# Designing an antibody Fv against a LytTR-type domain

The target is an HTH LytTR-type domain-containing protein from Cytophagales.

Target sequence: MNNNIIPIGSRKKVPSEDILYLQSDLNYTKVFLVNGQMIFSSTTLKIIESRLAENPEFLRINRGLVINRQHVKTYQEASVELSNKLSFKVSRRRKPFLQTSL

Starting Fv, with the heavy chain (HC) and light chain (LC) each numbered sequentially: VH: EVQLVESGGGLVQPGRSLRLSCTASGFTFRNYYMSWVRQAPGKGLEWVAEIRNKPVSYHTEYAESVKGRFTISRDDSKSIVYLQMNSLRTEDTALYYCTRETQLEVEGIDIFFPTYGVWGKGTTVTVSS VL: DIQMTQSPSSVSASVGDRVTITCRASQSVSSNLNWYQQKPGKAPKLLIYAASQLHSGVPSRFSGSGSGTDFTLTISSLQPEDFASYFCQQLLQSPLTFGGGTKVEME

This is the structural model for those sequences.
Amino acid sequence: MNNNIIPIGSRKKVPSEDILYLQSDLNYTKVFLVNGQMIFSSTTLKIIESRLAENPEFLRINRGLVINRQHVKTYQEASVELSNKLSFKVSRRRKPFLQTSL
Amino acid sequence: EVQLVESGGGLVQPGRSLRLSCTASGFTFRNYYMSWVRQAPGKGLEWVAEIRNKPVSYHTEYAESVKGRFTISRDDSKSIVYLQMNSLRTEDTALYYCTRETQLEVEGIDIFFPTYGVWGKGTTVTVSS
Amino acid sequence: DIQMTQSPSSVSASVGDRVTITCRASQSVSSNLNWYQQKPGKAPKLLIYAASQLHSGVPSRFSGSGSGTDFTLTISSLQPEDFASYFCQQLLQSPLTFGGGTKVEME
């Protein structure tokens, strides 16, 4: 199923292509958008990640971070650069899965 | 010790060309994006150009004020970044800094933000009749 | 292009004063904003990255805040070595534009 609108908690929904990455913040999740805005959700990253099961573009790269691979510019040396020029470190456990997905 | 050393500045007439060099040492040059930033006398900082590395096909970007006249390039085997400046104008008069994009971590959360964390001392270009 | 508007263009202050400098982006840059200090005849020096993160070796009297379009650099108690020019820079997208600068001078 193509699921272009992502429920991110607190009755908020965001188009999948607008999400750059998601970051855990204690019991909350920060949802960073490609336009530079951030949405603060009262839903944990683990719960949001479970809602993304049908959205393969979202990849968990470590305990606290889920990225949108649609916005990846480069992947080298266990580091992923997104379109916002930020780089994200992939955990050793996640590295093998992401080499085939990126 | 991480260093950037610029050279090639000088006094030139309008319409002429000049090539700046920036020699890098103390780090694995091919892994980094490199940029030129200039500062006219008594003025602020102006971003000029960026060159990325091989995994992104050495992509380049330019400020509109220099596009079509300046070309940034790099030689990874020599650890040098260049700025070829053609059709120079008096408004190109400035101190030209070479800088390295340095990725810095935010409080151990495995997110790295870009900075201009390493600068040379600059090389002066004066364009005058 | 993202325009960075920095204010004030200059400020006269005394040692011990609290100094606040603002930077406004023409569109959101998230937290992709850095602050630099530049003394005459020297290259810029990174102070703050990611809007609020203090660079290694920078005194704790410096702090940064903001996200999106509005950003602030604060010097809580000005020291003699802090008389300098300060620049913000967005690093979200090229051209990676700087603010016009703020000169902090002894009154």
């Amino acid at each position: 199923m193509n699921n272009n609108i992502i429920p991110i908690g607190s009755r908020k929904k965001v188009p999948s292509e607008d999400i750059l990455y998601l970051q855990s913040d204690l019991n909350y999740t920060k949802v960073f958008l490609v336009n530079g805005q951030m949405i603060f959700s009262s839903t944990t990253l683990k719960i949001i990640e479970s809602r993304l099961a049908e959205n393969p573009e979202f990849l968990r790269i470590n305990r606290g971070l889920v990225i949108n691979r649609q916005h990846v510019k480069t992947y080298q040396e266990a580091s992923v650069e997104l379109s916002n020029k930020l780089s994200f470190k992939v955990s050793r456990r996640r590295k093998p899965f992401l080499q085939t997905s990126l | 010790e991480v260093q950037l050393v610029e050279s090639g500045g000088g006094l030139v007439q309008p319409g002429r060309s000049l090539r700046l060099s920036c020699t890098a040492s103390g780090f694995t040059f091919r892994n980094y994006y490199m940029s030129w930033v200039r500062q006219a006398p008594g003025k602020g900082l102006e971003w000029v150009a960026e060159i990325r590395n091989k995994p992104v096909s050495y992509h380049t970007e330019y400020a509109e004020s220099v596009k079509g006249r300046f070309t940034i390039s790099r030689d990874d085997s020599k650890s040098i970044v260049y700025l070829q400046m053609n059709s120079l104008r008096t408004e190109d008069t400035a101190l030209y800094y070479c800088t390295r994009e340095t990725q810095l971590e935010v409080e151990g959360i495995d997110i790295f933000f870009p900075t201009y964390g390493v600068w040379g001392k600059g090389t002066t270009v004066t364009v005058s009749s | 292009d993202i325009q960075m508007t920095q204010s004030p263009s200059s400020v006269s202050a005394s040692v011990g004063d609290r100094v606040t400098i603002t930077c406004r982006a023409s569109q959101s840059v998230s937290s992709n904003l850095n602050w630099y200090q530049q003394k005459p005849g020297k290259a810029p020096k990174l102070l703050i990255y990611a809007a609020s993160q203090l660079h290694s070796g920078v005194p704790s009297r410096f702090s940064g805040s903001g996200s999106g379009t509005d950003f602030t650099l604060t010097i809580s108690s000005l020291q003699p070595e802090d008389f300098a020019s300060y620049f913000c820079q967005q690093l979200l997208q090229s051209p990676l534009t700087f603010g016009g600068g703020t000169k902090v001078e002894m009154e």

All structures and outcomes here are computed predictions of the interface, not measurements.

## HC F113N

What's the likely effect of HC F113N?

Prediction: Likely a large loss in binding relative to the starting design, which is the current lead.

HC F113, in CDR-H3, rests against target L86. With asparagine, the Fv has no reliable predicted placement. A small polar amide is probably a poor substitute for an aromatic ring beside leucine.

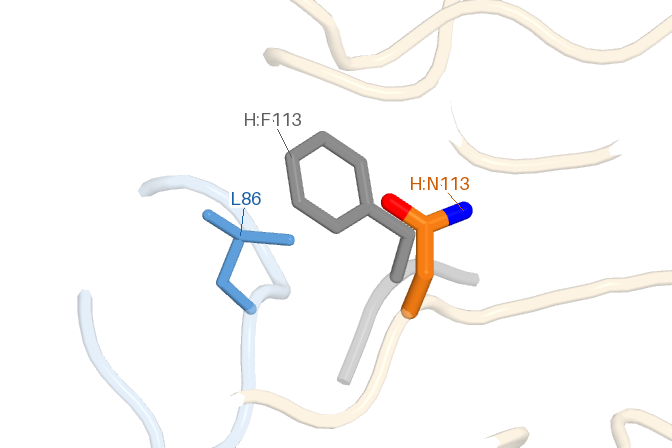
HC F113N beside target L86, with the old side chain gray, the new one orange and target residues blue. Each close-up shows one of several predicted models, with close polar atoms joined by dashes; the text counts only contacts that most of the models share.

## HC E101D

If HC E101D were built, would it beat the current lead at binding the target?

Prediction: Probably not; it would fall far short.

HC E101, in CDR-H3, forms a salt bridge with target K85. Aspartate keeps the charge but is one methylene shorter, so reach or loop geometry may matter. The modelled complex is too uncertain to settle this.

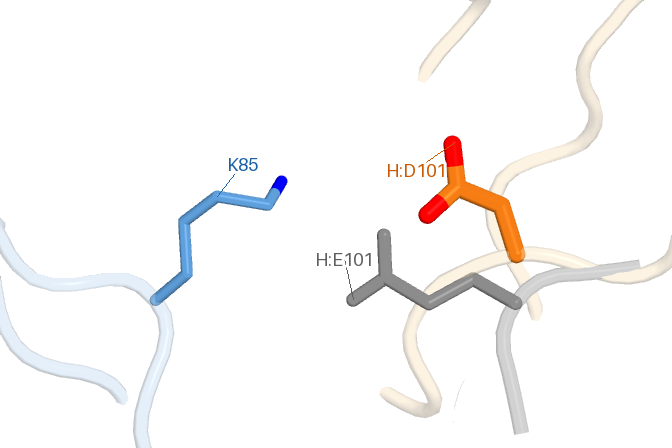
HC E101D overlaid on the earlier design's pose, with target K85.

## HC I111V/LC S30Y

Is HC I111V/LC S30Y likely to gain or lose affinity?

Prediction: Likely to lose a great deal.

HC I111, in CDR-H3, nestles among target Y21, L65, L86 and F88, while LC S30, in CDR-L1, shares a backbone hydrogen bond with target G36. Valine may underfill the hydrophobic patch, or tyrosine may crowd the glycine. No dependable pose emerges, and neither mutation can be blamed alone.

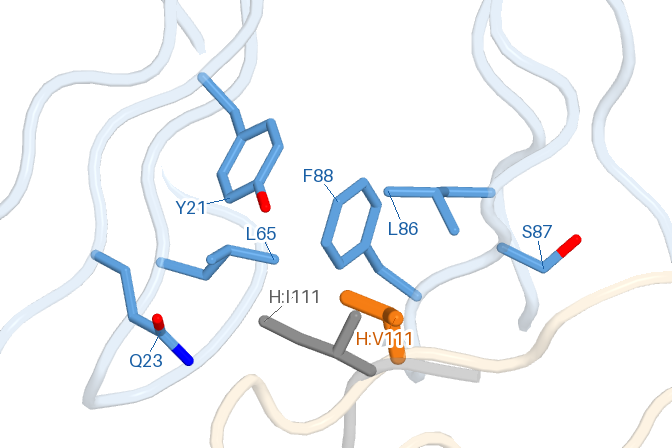
HC I111V among target Y21, L65, L86 and F88.

## HC P114Q

What is HC P114Q likely to do?

Prediction: Likely weaken binding sharply.

HC P114, in CDR-H3, lies against target K85. Glutamine leaves the docking uncertain. Because proline restricts the backbone, replacing it may loosen the neighboring stretch of loop as well as alter this contact.

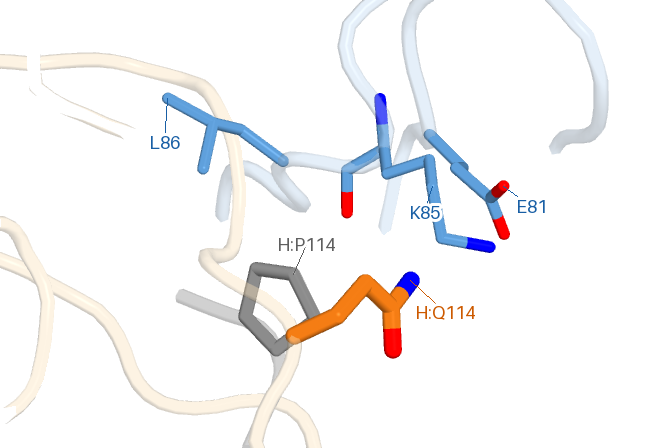
HC P114Q overlaid on the earlier design's pose, with target E81, K85 and L86.

## HC N53Y/HC P114D

Would HC N53Y/HC P114D bind better than the current lead?

Prediction: Probably not; it would trail by a wide margin.

HC N53, in CDR-H2, only grazes target Q76. Aspartate at HC 114 might seem a natural partner for target K85, yet the variant finds no convincing placement. Losing proline is again a plausible cause, though the tyrosine could contribute.

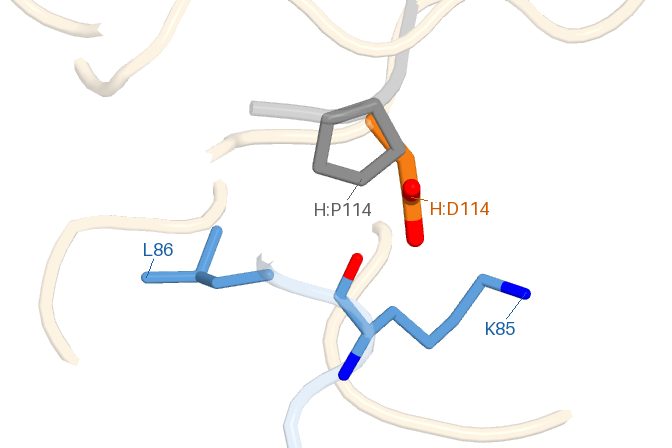
HC P114D overlaid on the earlier design's pose, with target K85 and L86.

## LC S28T

Should LC S28T be expected to gain or lose affinity?

Prediction: Likely neither; affinity probably holds.

LC S28, in CDR-L1, touches target G36 and hydrogen-bonds to its backbone. Threonine keeps the contact without the bond, suggesting that this bond is dispensable. The current lead retains serine.

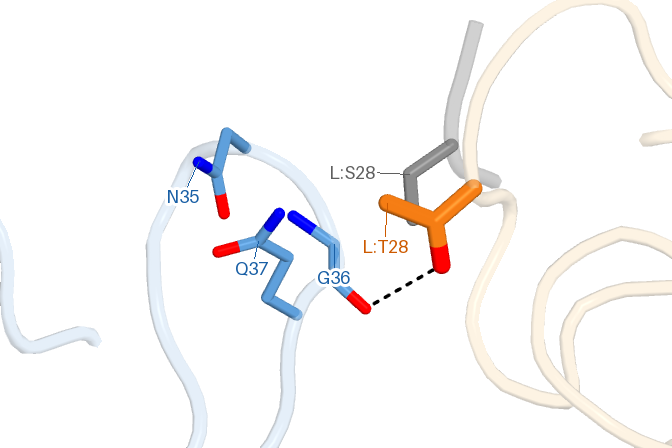
LC S28T beside target N35, G36 and Q37.

## HC P114K/LC L92I

What's the likely effect of HC P114K/LC L92I?

Prediction: Likely a large loss in binding.

Lysine removes the proline and may put a positive charge near target K85. In CDR-L3, isoleucine reshapes a side chain that leans on target N84. The new contacts cannot be trusted and the mutations are not separated, but the result fits a preference for HC P114.

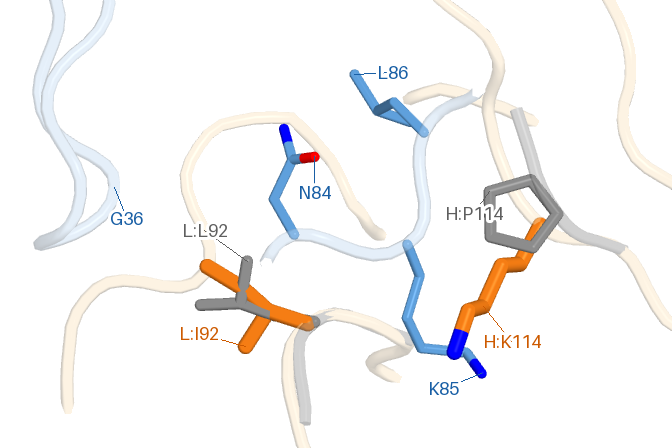
HC P114K/LC L92I overlaid on the earlier design's pose, with target G36, N84, K85 and L86.

## HC Q103R/LC S30G

If built, would HC Q103R/LC S30G outperform the current lead?

Prediction: Probably not; it would bind far more weakly.

HC Q103, in CDR-H3, brushes target K85 and S87. Arginine could repel that lysine, while glycine at LC 30 could loosen the backbone that meets target G36. With the variant's position unresolved, either explanation remains possible.

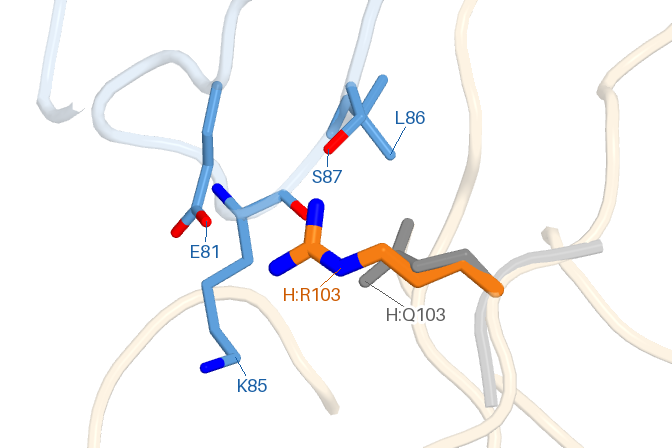
HC Q103R overlaid on the earlier design's pose, with target E81, K85, L86 and S87.

## LC S30L

Is LC S30L likely to gain or lose affinity?

Prediction: Likely to lose affinity.

LC S30 approaches target G36 closely enough for their backbones to hydrogen-bond. Leucine yields no trustworthy arrangement. Its larger, nonpolar side chain may be hard to fit at such close range.

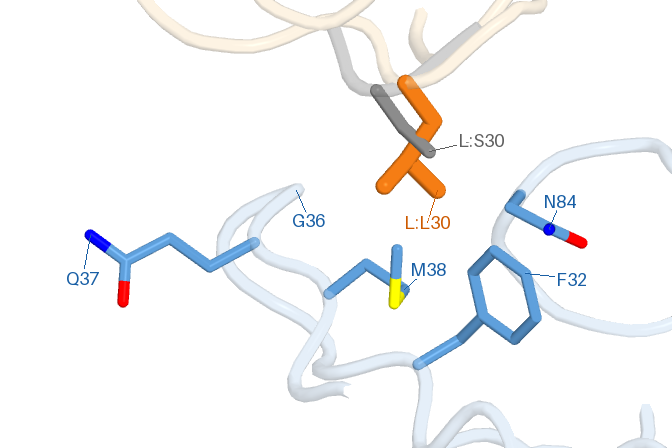
LC S30L near target F32, G36, Q37, M38 and N84.

## LC L92Y

What is LC L92Y likely to do?

Prediction: Likely improve binding.

LC L92 rests on target N84. Tyrosine preserves that contact, reaches target G36 and hydrogen-bonds to the backbone of target V34 and G36. A ring tipped with a hydroxyl seems well suited to the exposed backbone around this loop. This variant becomes the current lead.

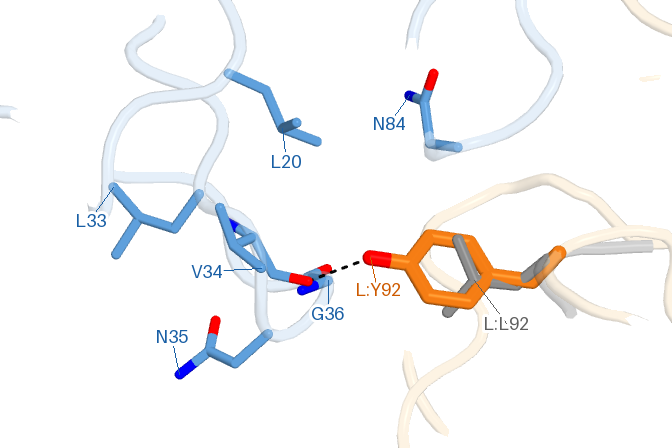
LC L92Y with target L33, V34, N35, G36 and N84.

## HC I109T

Would HC I109T beat the current lead at binding the target?

Prediction: Most likely yes, by a wide margin.

At this CDR-H3 position, isoleucine and threonine both merely skim target Q23 and L65. Elsewhere, the salt bridge from HC E101 to target K85 disappears, so it is apparently not essential. The contacts do not explain the gain. HC T109 joins LC Y92 in the current lead.

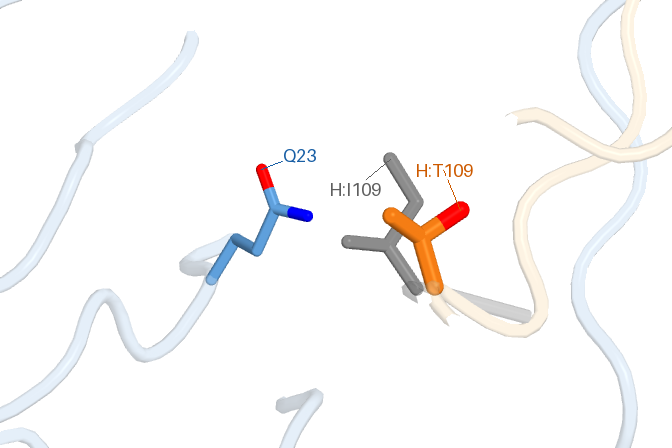
HC I109T beside target Q23.

## HC I111H

Should HC I111H be expected to gain or lose affinity?

Prediction: Likely to lose affinity heavily.

In the current lead, HC I111 contacts target Q23 as well as Y21, L65, L86 and F88. Histidine leaves the complex poorly defined. Its flat, polar ring probably suits this largely hydrophobic patch less well than a branched hydrocarbon.

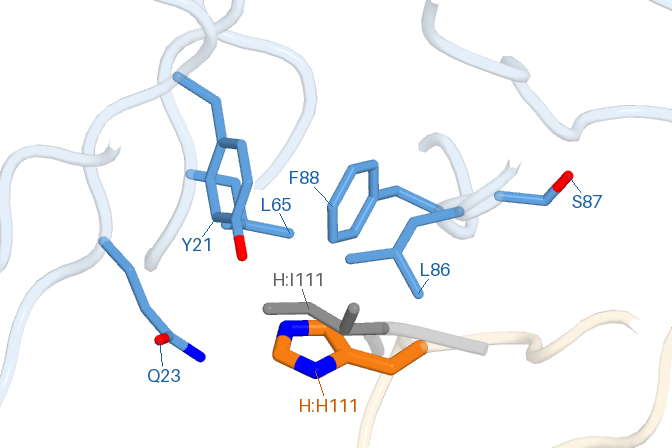
HC I111H among target Y21, Q23, L65, L86 and F88.

## LC Y92L

What's the likely effect of LC Y92L?

Prediction: Likely no real change in binding.

Restoring leucine keeps the contact with target N84 but gives up those with target V34 and G36. Tyrosine's earlier advantage is not apparent with HC T109 present, suggesting that its value depends on the rest of the design. The current lead keeps LC Y92.

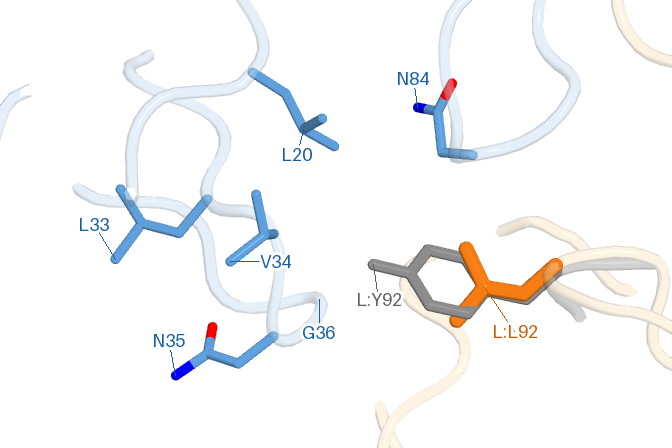
LC Y92L with target L33, V34, N35, G36 and N84.

## LC N32F

If LC N32F were built, would it bind better than the current lead?

Prediction: Probably not; it would fall far short.

LC N32, in CDR-L1, hydrogen-bonds to the backbone of target N84. Phenylalanine trades that bond for packing against target N84 and L86. Meanwhile, LC S28 loses its hold on target G36, HC I111 loses its contact with target Q23, and HC R52 comes near the like-charged target K73. The bulky ring may push the wider interface out of alignment.

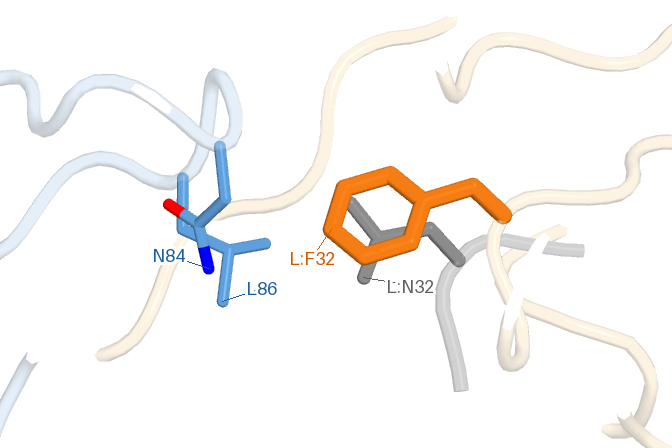
LC N32F beside target N84 and L86.

## HC F112T

Is HC F112T likely to gain or lose affinity?

Prediction: Likely to lose affinity.

HC F112, in CDR-H3, pairs backbone to backbone with target S87 and lies against it. Threonine keeps the pairing but exchanges the packing for another hydrogen bond. HC E101 regains its salt bridge to target K85, HC Q103 bonds to that lysine's backbone, and HC D110 bonds to target N62, while HC I111 slips off target Q23. The added polar contacts apparently fail to repay the lost packing.

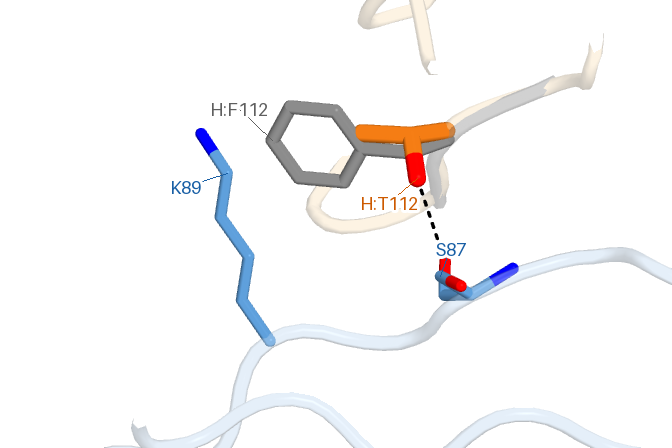
HC F112T beside target S87 and K89.

## LC S94K

What is LC S94K likely to do?

Prediction: Likely cause a steep drop in binding.

LC S94, in CDR-L3, hydrogen-bonds to target K85. With lysine here, the Fv has no clear docking position. Replacing a hydrogen-bond acceptor with a positive charge probably turns attraction into repulsion.

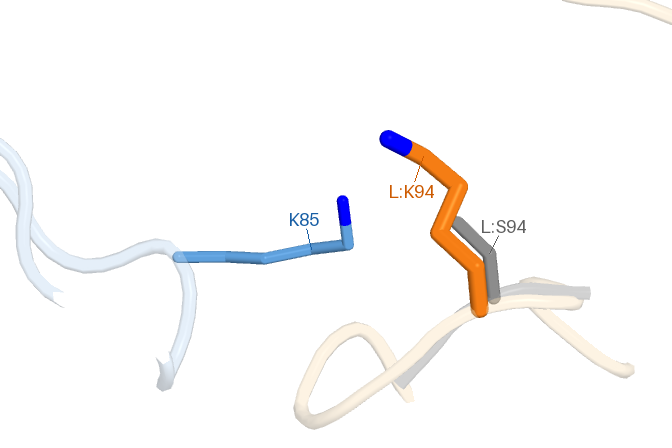
LC S94K overlaid on the earlier design's pose, with target K85.

## LC S94Y

Would LC S94Y beat the current lead at binding the target?

Prediction: Probably not; they'd be about even.

Tyrosine also hydrogen-bonds to target K85 and adds packing against it, and the HC E101 salt bridge returns. These additions bring no clear benefit, so serine stays. Since a large ring fits, lysine's problem was more likely charge than size.

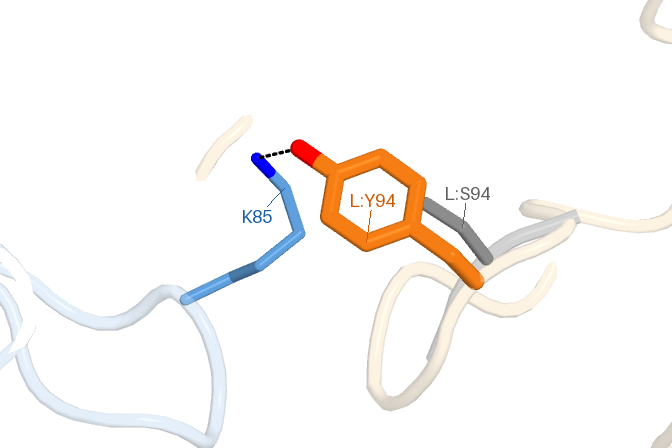
LC S94Y beside target K85.

## HC T102D/LC N32S

Should HC T102D/LC N32S be expected to gain or lose affinity?

Prediction: Likely to gain affinity.

HC 102, in CDR-H3, has no consistent target contact before or after. Serine at LC 32 gives up the hydrogen bond to target N84 and only brushes target L86, while HC I111 loses its contact with target Q23. These contacts do not account for the gain, and neither mutation can take sole credit. Both are carried forward.

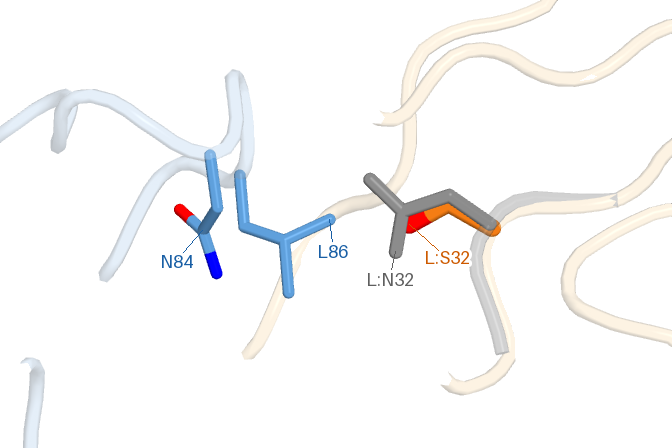
LC N32S beside target N84 and L86.

## The final design and what the target favors

The best design overall carries HC T102D/HC I109T/LC N32S/LC L92Y. It is predicted to bind far better than the start, with a confidently modelled interface.

Final sequence: VH: EVQLVESGGGLVQPGRSLRLSCTASGFTFRNYYMSWVRQAPGKGLEWVAEIRNKPVSYHTEYAESVKGRFTISRDDSKSIVYLQMNSLRTEDTALYYCTREDQLEVEGTDIFFPTYGVWGKGTTVTVSS VL: DIQMTQSPSSVSASVGDRVTITCRASQSVSSSLNWYQQKPGKAPKLLIYAASQLHSGVPSRFSGSGSGTDFTLTISSLQPEDFASYFCQQLYQSPLTFGGGTKVEME

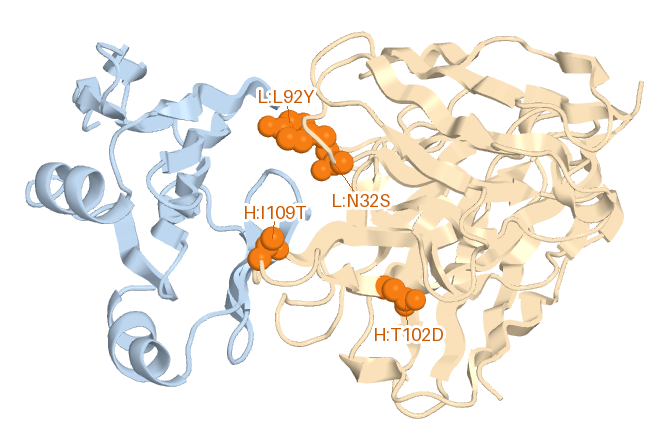
The final complex, with the target pale blue, the binder pale orange and side chains that differ from the start as orange spheres.

The predictions favor a CDR-H3 that runs along target K85 to K89, with the backbones of HC D110 and F112 bonded to target K89 and S87. They favor isoleucine at HC 111 for the patch of target Y21, L65, L86 and F88, phenylalanines at HC 112 and 113, and proline at HC 114. Polar replacements at HC 111 to 114 fare poorly. At HC 109, however, threonine is preferred to isoleucine, for reasons the contacts leave open.

Target K85 appears to want acidic or hydroxyl partners. In the final model it forms a salt bridge with framework residue HC E61, hydrogen-bonds to LC S94 and rests against LC L96. New positive charges nearby are best avoided, as is shortening HC E101. Alongside, HC Y33 and R52 engage target E81, and HC P55 and V56 cover target Q76 and T74, though no variant tests these positions.

Around target G36 and N84, the predictions favor serine at LC 30 and a small polar residue at LC 32, and disfavor bulky hydrophobic groups at either. LC 28 accepts serine or threonine. Tyrosine at LC 92 reaches the backbone of target L33, V34 and G36, although leucine does about as well once HC T109 is present.